# Mutating a nanobody against a Haemonchus galectin

The target is a galectin from Haemonchus.

Target sequence: MFGGATSSSVEAFNVTTPNEVIVPDFNNGRRLRVVVVPLTTGDRFEINLRTHSETAMHFNPRFDEDTVVFNSTSGGDWQNEERVQMPFHRERVYTIEFVGQYGKIQTLINGVIFHDFNERLPSHEIRAIAMDGAVHIHSVIYV

Starting nanobody, numbered sequentially along the chain: EVQLVESGGGLVQAGGSLRLSCVASGIDVADFYMAWYRQPPGNERDWVATITNKGINVADSVKGRFTVSRDNAKNTLYLQMNSLEPEDTATYYCWDHRNRIWGQGTLVTVSS

In silico complex, binder last:
Amino acid sequence: MFGGATSSSVEAFNVTTPNEVIVPDFNNGRRLRVVVVPLTTGDRFEINLRTHSETAMHFNPRFDEDTVVFNSTSGGDWQNEERVQMPFHRERVYTIEFVGQYGKIQTLINGVIFHDFNERLPSHEIRAIAMDGAVHIHSVIYV
Amino acid sequence: EVQLVESGGGLVQAGGSLRLSCVASGIDVADFYMAWYRQPPGNERDWVATITNKGINVADSVKGRFTVSRDNAKNTLYLQMNSLEPEDTATYYCWDHRNRIWGQGTLVTVSS
Repeated sequence: MFGGATSSSVEAFNVTTPNEVIVPDFNNGRRLRVVVVPLTTGDRFEINLRTHSETAMHFNPRFDEDTVVFNSTSGGDWQNEERVQMPFHRERVYTIEFVGQYGKIQTLINGVIFHDFNERLPSHEIRAIAMDGAVHIHSVIYV
Repeated sequence: EVQLVESGGGLVQAGGSLRLSCVASGIDVADFYMAWYRQPPGNERDWVATITNKGINVADSVKGRFTVSRDNAKNTLYLQMNSLEPEDTATYYCWDHRNRIWGQGTLVTVSS
């Protein structure tokens, strides 16, 4: 019972999309790890780190634009886009990790830093990870 | 070493046109993912347009008015801005994704 019963642990497998997995806390030093396989068809998928009412960080790979779009909402409205070159090939396995780091959310792909997104909303207010689009979600683990 | 130098900014009347240039050194513009961003006074940088090997994408707010091109012989990225509006007033930056390098920016002021 030590640690495990009071820990904010999440583990979900073969998550259908669209779906949302509750994250009981999002703090420095822990990782939301999502193992994905982009599908053969469909233009885009998204992973959203959600507060109660907003998207703290939108992660939106777009095959049709060869780009990953990062954004957030404020009052329900999309804010400024940050764009990074597409790293994904279809039908390959990727481990995506989101890590809170003192004023930013760092995204890693297969253990390599992909993008640092400066916080626009307090990341400790993140309560869920929402997933949708042309992607198979093998697992979501909060480590 | 990689350098990006923007030019072509200035004062223009609403409805006018400008062409911005981004001259690159230390990289080949044909081989990289490059973009234009702008920073309106007192605001955050916002994405304007991207050029990749698969084509060009522009922000909805400038679609139909702005286009991006490159001239490989001059190692230069261009932003053609037409039908300018006062809301387009900003410092415009060229961005090179591979080296994570910004240029110093060029100011565009659109007067009514």

All structures and outcomes here are model predictions, and none has been tested by experiment.

## The three CDR loops

How is binding affected by K54Y in the binder's CDR2?

Result: Negatively, the model predicts, so the starting design remains the reference for comparison. K54 rests against target D66, whereas the mutant cannot be placed reliably. Tyrosine removes a positive charge that may suit this acidic neighbour.

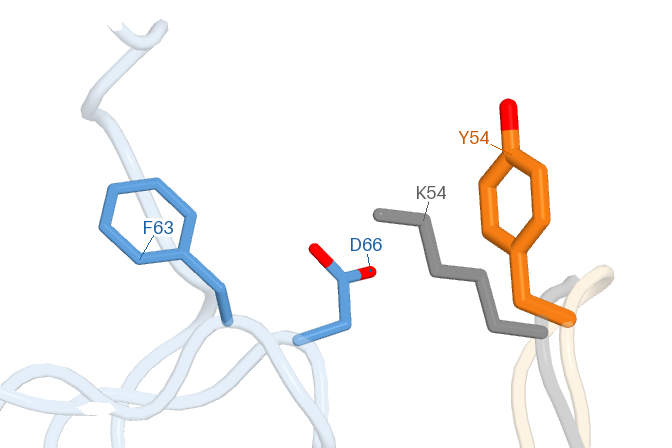
K54Y near target F63 and D66, overlaid on the reference pose, with the old side chain gray, the new one orange and target residues blue. In every panel, a dashed line is a polar contact in that particular model; the discussion ignores those that don't recur across predictions.

Does N57S in CDR2 undermine what the reference already does well?

Result: Yes, it undermines predicted binding. N57 lies against target E65. The shorter serine may offer too little surface there, though the mutant's position is too uncertain to confirm this.

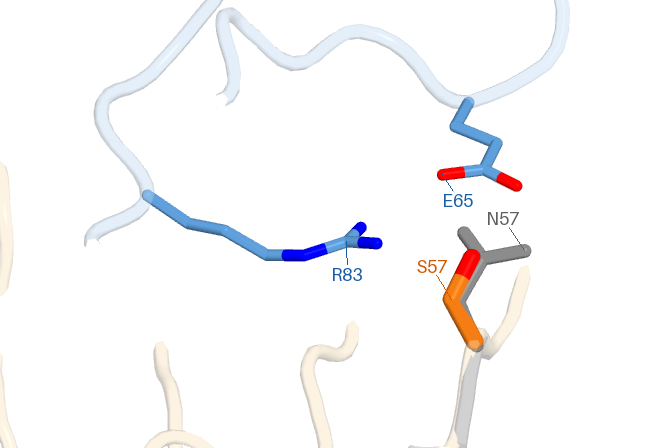
N57S beside target E65 and R83.

How would binding shift if the binder took on Y33S in CDR1?

Result: It is expected to weaken. Y33 hydrogen-bonds to target T67 and leans on V84 and Q85. Serine probably cannot span the same distance, and no dependable binding mode emerges.

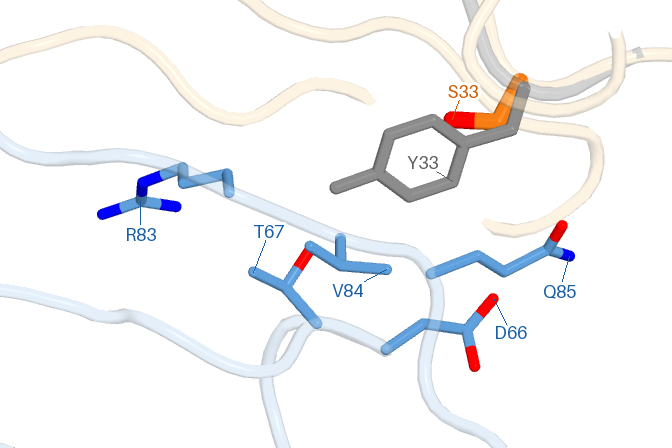
Y33S overlaid on the reference pose, near target T67, V84 and Q85.

Would R100W in CDR3 disrupt binding?

Result: Yes, modelled binding suffers. R100 only grazes target I113 and F114, and the mutant's placement is unclear, so the contacts do not explain the loss.

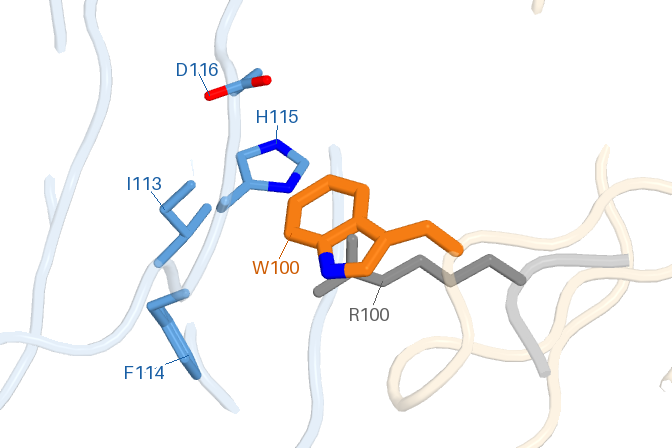
R100W with target I113, F114, H115 and D116.

Does the Y33F mutant enhance binding?

Result: No, it reduces predicted binding and leaves the pose in doubt. Phenylalanine keeps the ring that meets target V84 and Q85 but lacks the hydroxyl that bonds to T67, which suggests that a polar group matters here.

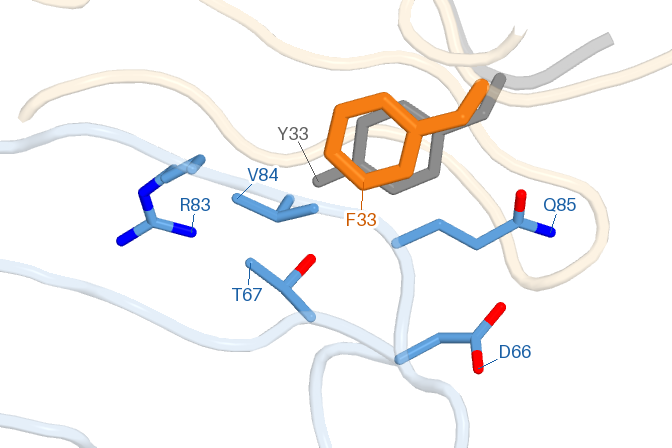
Y33F among target T67, V84 and Q85.

How is binding affected by K54P?

Result: Negatively, in the model, which finds no convincing fit. Proline removes the charged side chain that meets target D66, and it may also distort the CDR2 backbone.

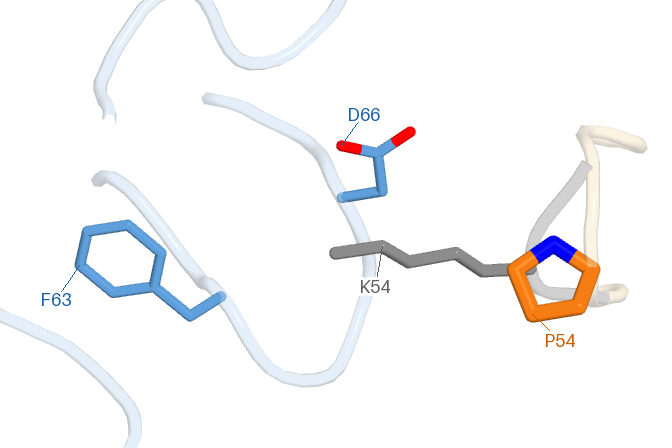
K54P overlaid on the reference pose, near target F63 and D66.

Does Y33Q undermine the reference's hold on the target?

Result: Yes, the hold is predicted to loosen. Glutamine can form hydrogen bonds, but no trustworthy pose shows it replacing tyrosine's contacts with target T67, V84 and Q85. Polarity alone seems insufficient.

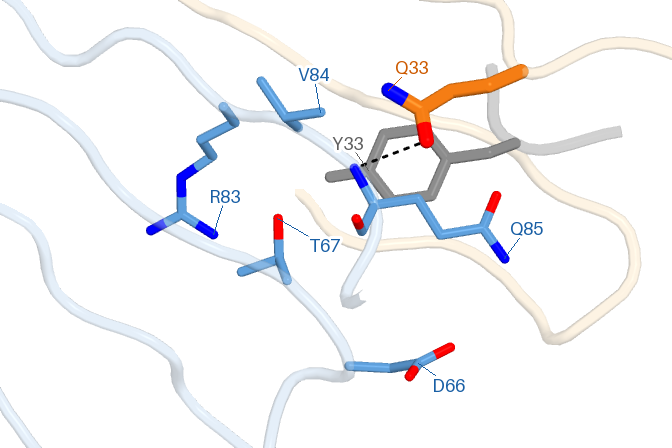
Y33Q with target D66, T67, V84 and Q85.

How would binding shift with Y33P?

Result: It would likely weaken, by the model's estimate, and the mutant's position is unresolved. Proline has neither a hydroxyl for target T67 nor an aromatic ring for V84 and Q85, and it also lacks a backbone NH to donate.

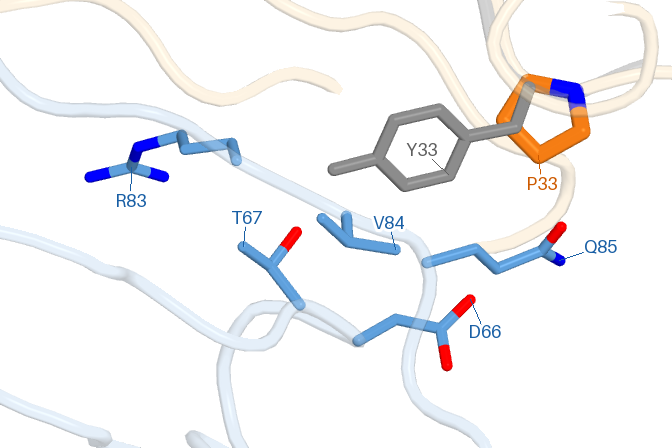
Y33P overlaid on the reference pose, near target T67, V84 and Q85.

Would T52V in CDR2 disrupt binding?

Result: Yes, computed binding falls, and the starting design is still the reference. T52 merely brushes target D66. Valine has a similar shape, so the lost hydroxyl may matter, but there is no reliable mutant pose to show how.

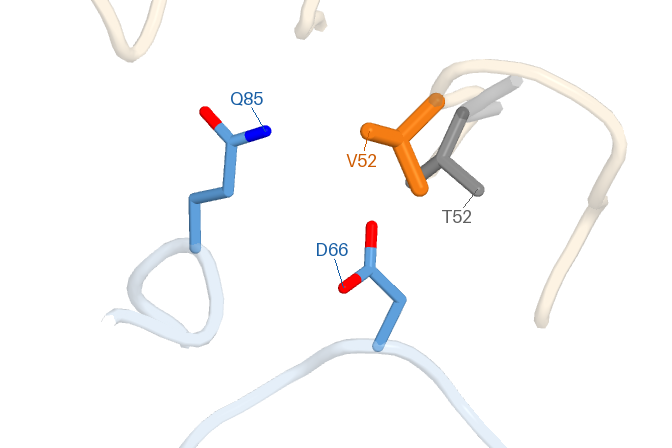
T52V overlaid on the reference pose, near target D66 and Q85.

## Facing target E65, D66 and T67

Does the N57F mutant enhance binding?

Result: Yes, it greatly enhances predicted binding and becomes the reference. F57 lies against target E65 as asparagine did, and binder K54 gains contacts with target D64 and E65. The broad ring may cover the glutamate's carbon chain better, settling CDR2 so that its lysine meets the acidic loop.

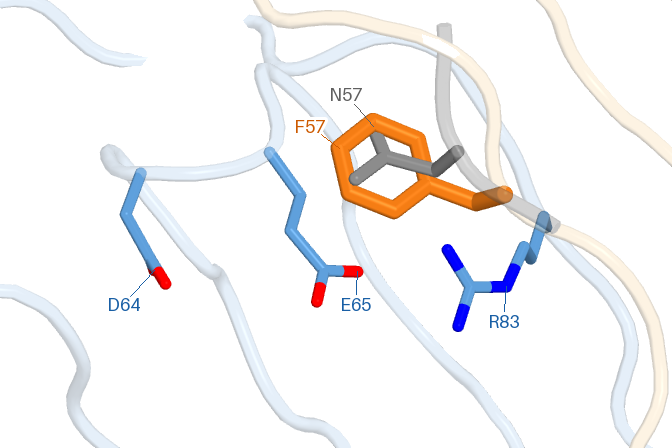
N57F with target D64, E65 and R83.

How is binding affected by adding T52D?

Result: Very negatively, the model predicts, with no credible pose. T52 sits at the fringe of target E65, D66 and T67, where an aspartate would probably be repelled by the two acidic side chains.

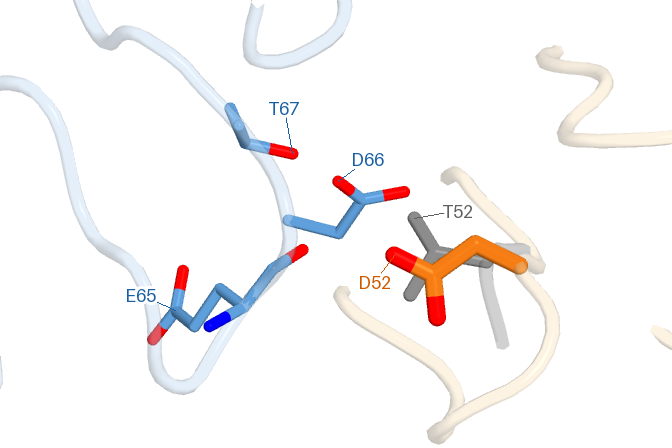
T52D overlaid on the reference pose, near target E65, D66 and T67.

Does Y33R undermine what the reference does well?

Result: Yes, it severely undermines modelled binding, and the mutant cannot be positioned with confidence. A long, charged arginine may fit poorly where tyrosine meets target T67, V84 and Q85, even with acidic residues nearby.

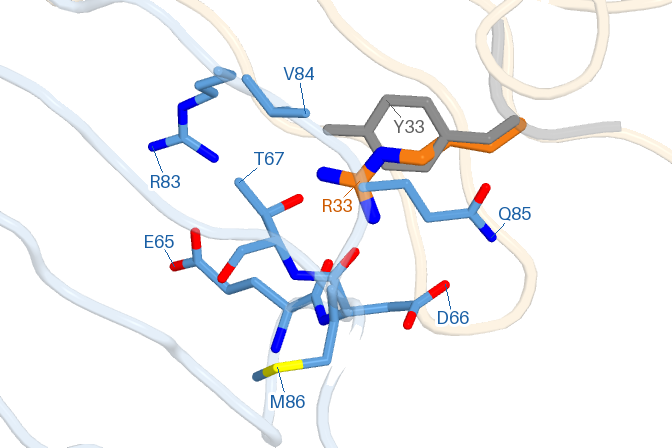
Y33R overlaid on the reference pose, near target D66, T67, V84 and Q85.

How would binding shift if the binder took on T52S?

Result: It is predicted to weaken. Serine turns threonine's faint contacts into a hydrogen bond with target D66, but binder K54 loses touch with target D64. Threonine's methyl group may help position the loop, and a new hydrogen bond need not be a net gain.

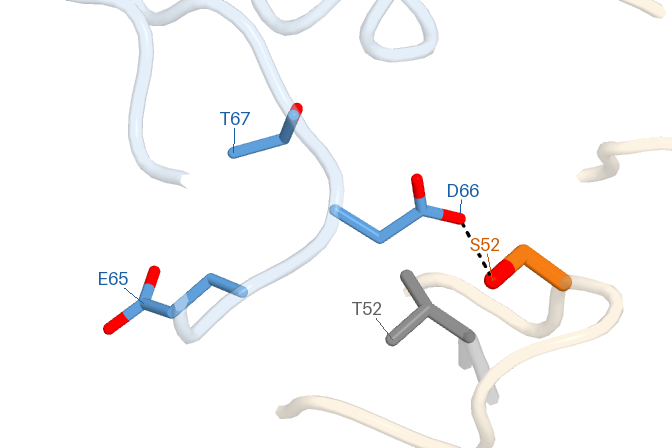
T52S beside target E65, D66 and T67.

## Around target V84 and Q85

Would H97E in CDR3 disrupt binding?

Result: No, it enhances predicted binding and joins N57F in the reference. Like histidine, glutamate lies along target V84 and Q85, and it adds a hydrogen bond to the Q85 backbone. A carboxylate is a good partner for a backbone NH. That gain seems to outweigh two losses: binder Y33's contact with target V84, and binder D46's hydrogen bond to target N80.

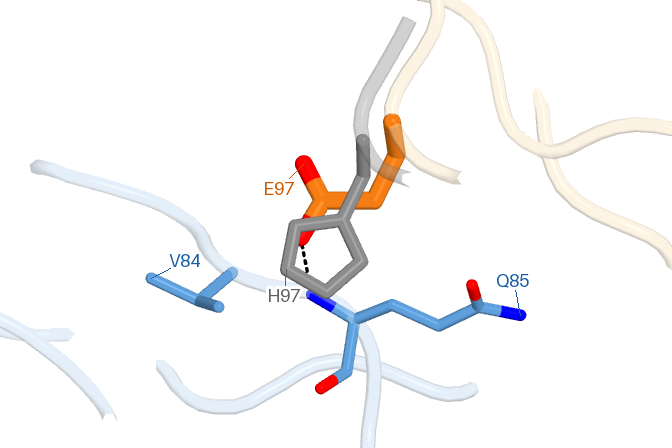
H97E next to target V84 and Q85.

Does the Y33N mutant enhance binding?

Result: Yes, computed binding improves, and Y33N is carried forward too. Asparagine gives up tyrosine's bond to target T67 for one to the D66 backbone. It stays against target Q85 and now bonds to it through its own backbone.

Binder Y37 and W95 gain hydrogen bonds to the target's R83 backbone, and binder D46 regains its bond to target N80, although the E97 side chain loses its bond to the target's Q85 backbone. A short amide may let the surfaces sit closer while still reaching a partner. The other mutations at position 33 come before H97E, however, so the background may also matter.

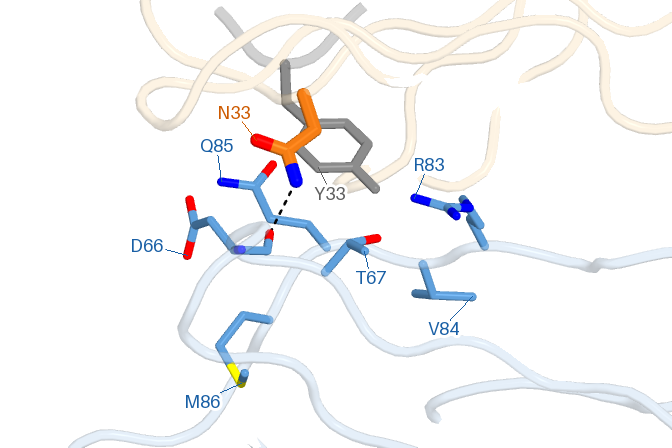
Y33N with target D66, T67, R83 and Q85.

How is binding affected by R100K?

Result: It isn't, really, according to the model, so the reference keeps R100. Arginine now rests on target V84 and F114 and bonds to the backbones of I113 and F114. Lysine retains the V84 contact and the F114 backbone bond, which appears to be enough.

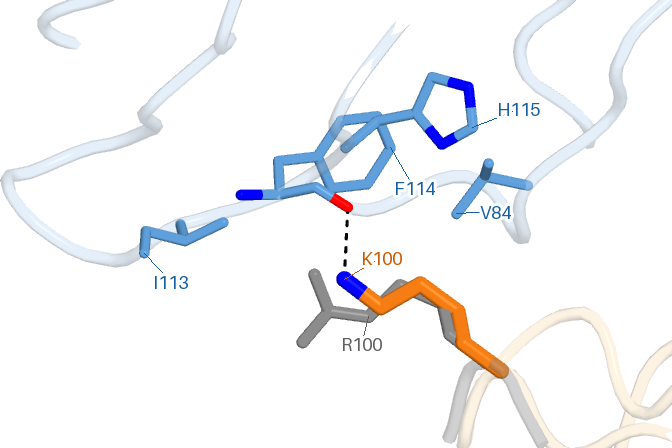
R100K with target V84, I113, F114 and H115.

## The whole interface

The best design is Y33N/N57F/H97E, which has a confidently modelled interface and is predicted to bind far better than the starting nanobody.

Final sequence: EVQLVESGGGLVQAGGSLRLSCVASGIDVADFNMAWYRQPPGNERDWVATITNKGIFVADSVKGRFTVSRDNAKNTLYLQMNSLEPEDTATYYCWDERNRIWGQGTLVTVSS

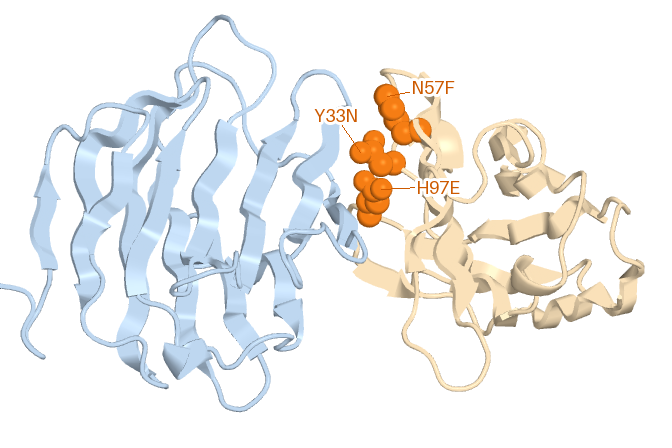
The final complex, with the target pale blue, the binder pale orange and the Y33N/N57F/H97E side chains as orange spheres.

What does this target want from a binder?

At the target's acidic D64 to D66 stretch, the predictions favor an aromatic ring at binder position 57, a positive lysine at 54 and threonine at 52, which bonds to the target's E65 backbone in the final model.

Along the target's R83 to Q85 strand, they favor well-placed hydrogen-bonding groups, notably a short amide at 33 and glutamate at 97. In the final model, binder E97 bonds to target T67 and pairs backbone to backbone with Q85. Position 100 suits a long, positive hydrogen-bond donor, either arginine or lysine, that reaches the target's F114 backbone. Binder Y37, D46, W47 and W95 complete the interface at target N80, E81 and R83, but no mutation tests them.

The predictions argue most strongly against aspartate at 52 and arginine at 33. In the backgrounds tried, they also disfavor valine or serine at 52, tyrosine or proline at 54, serine at 57, tryptophan at 100, and serine, phenylalanine, glutamine or proline at 33.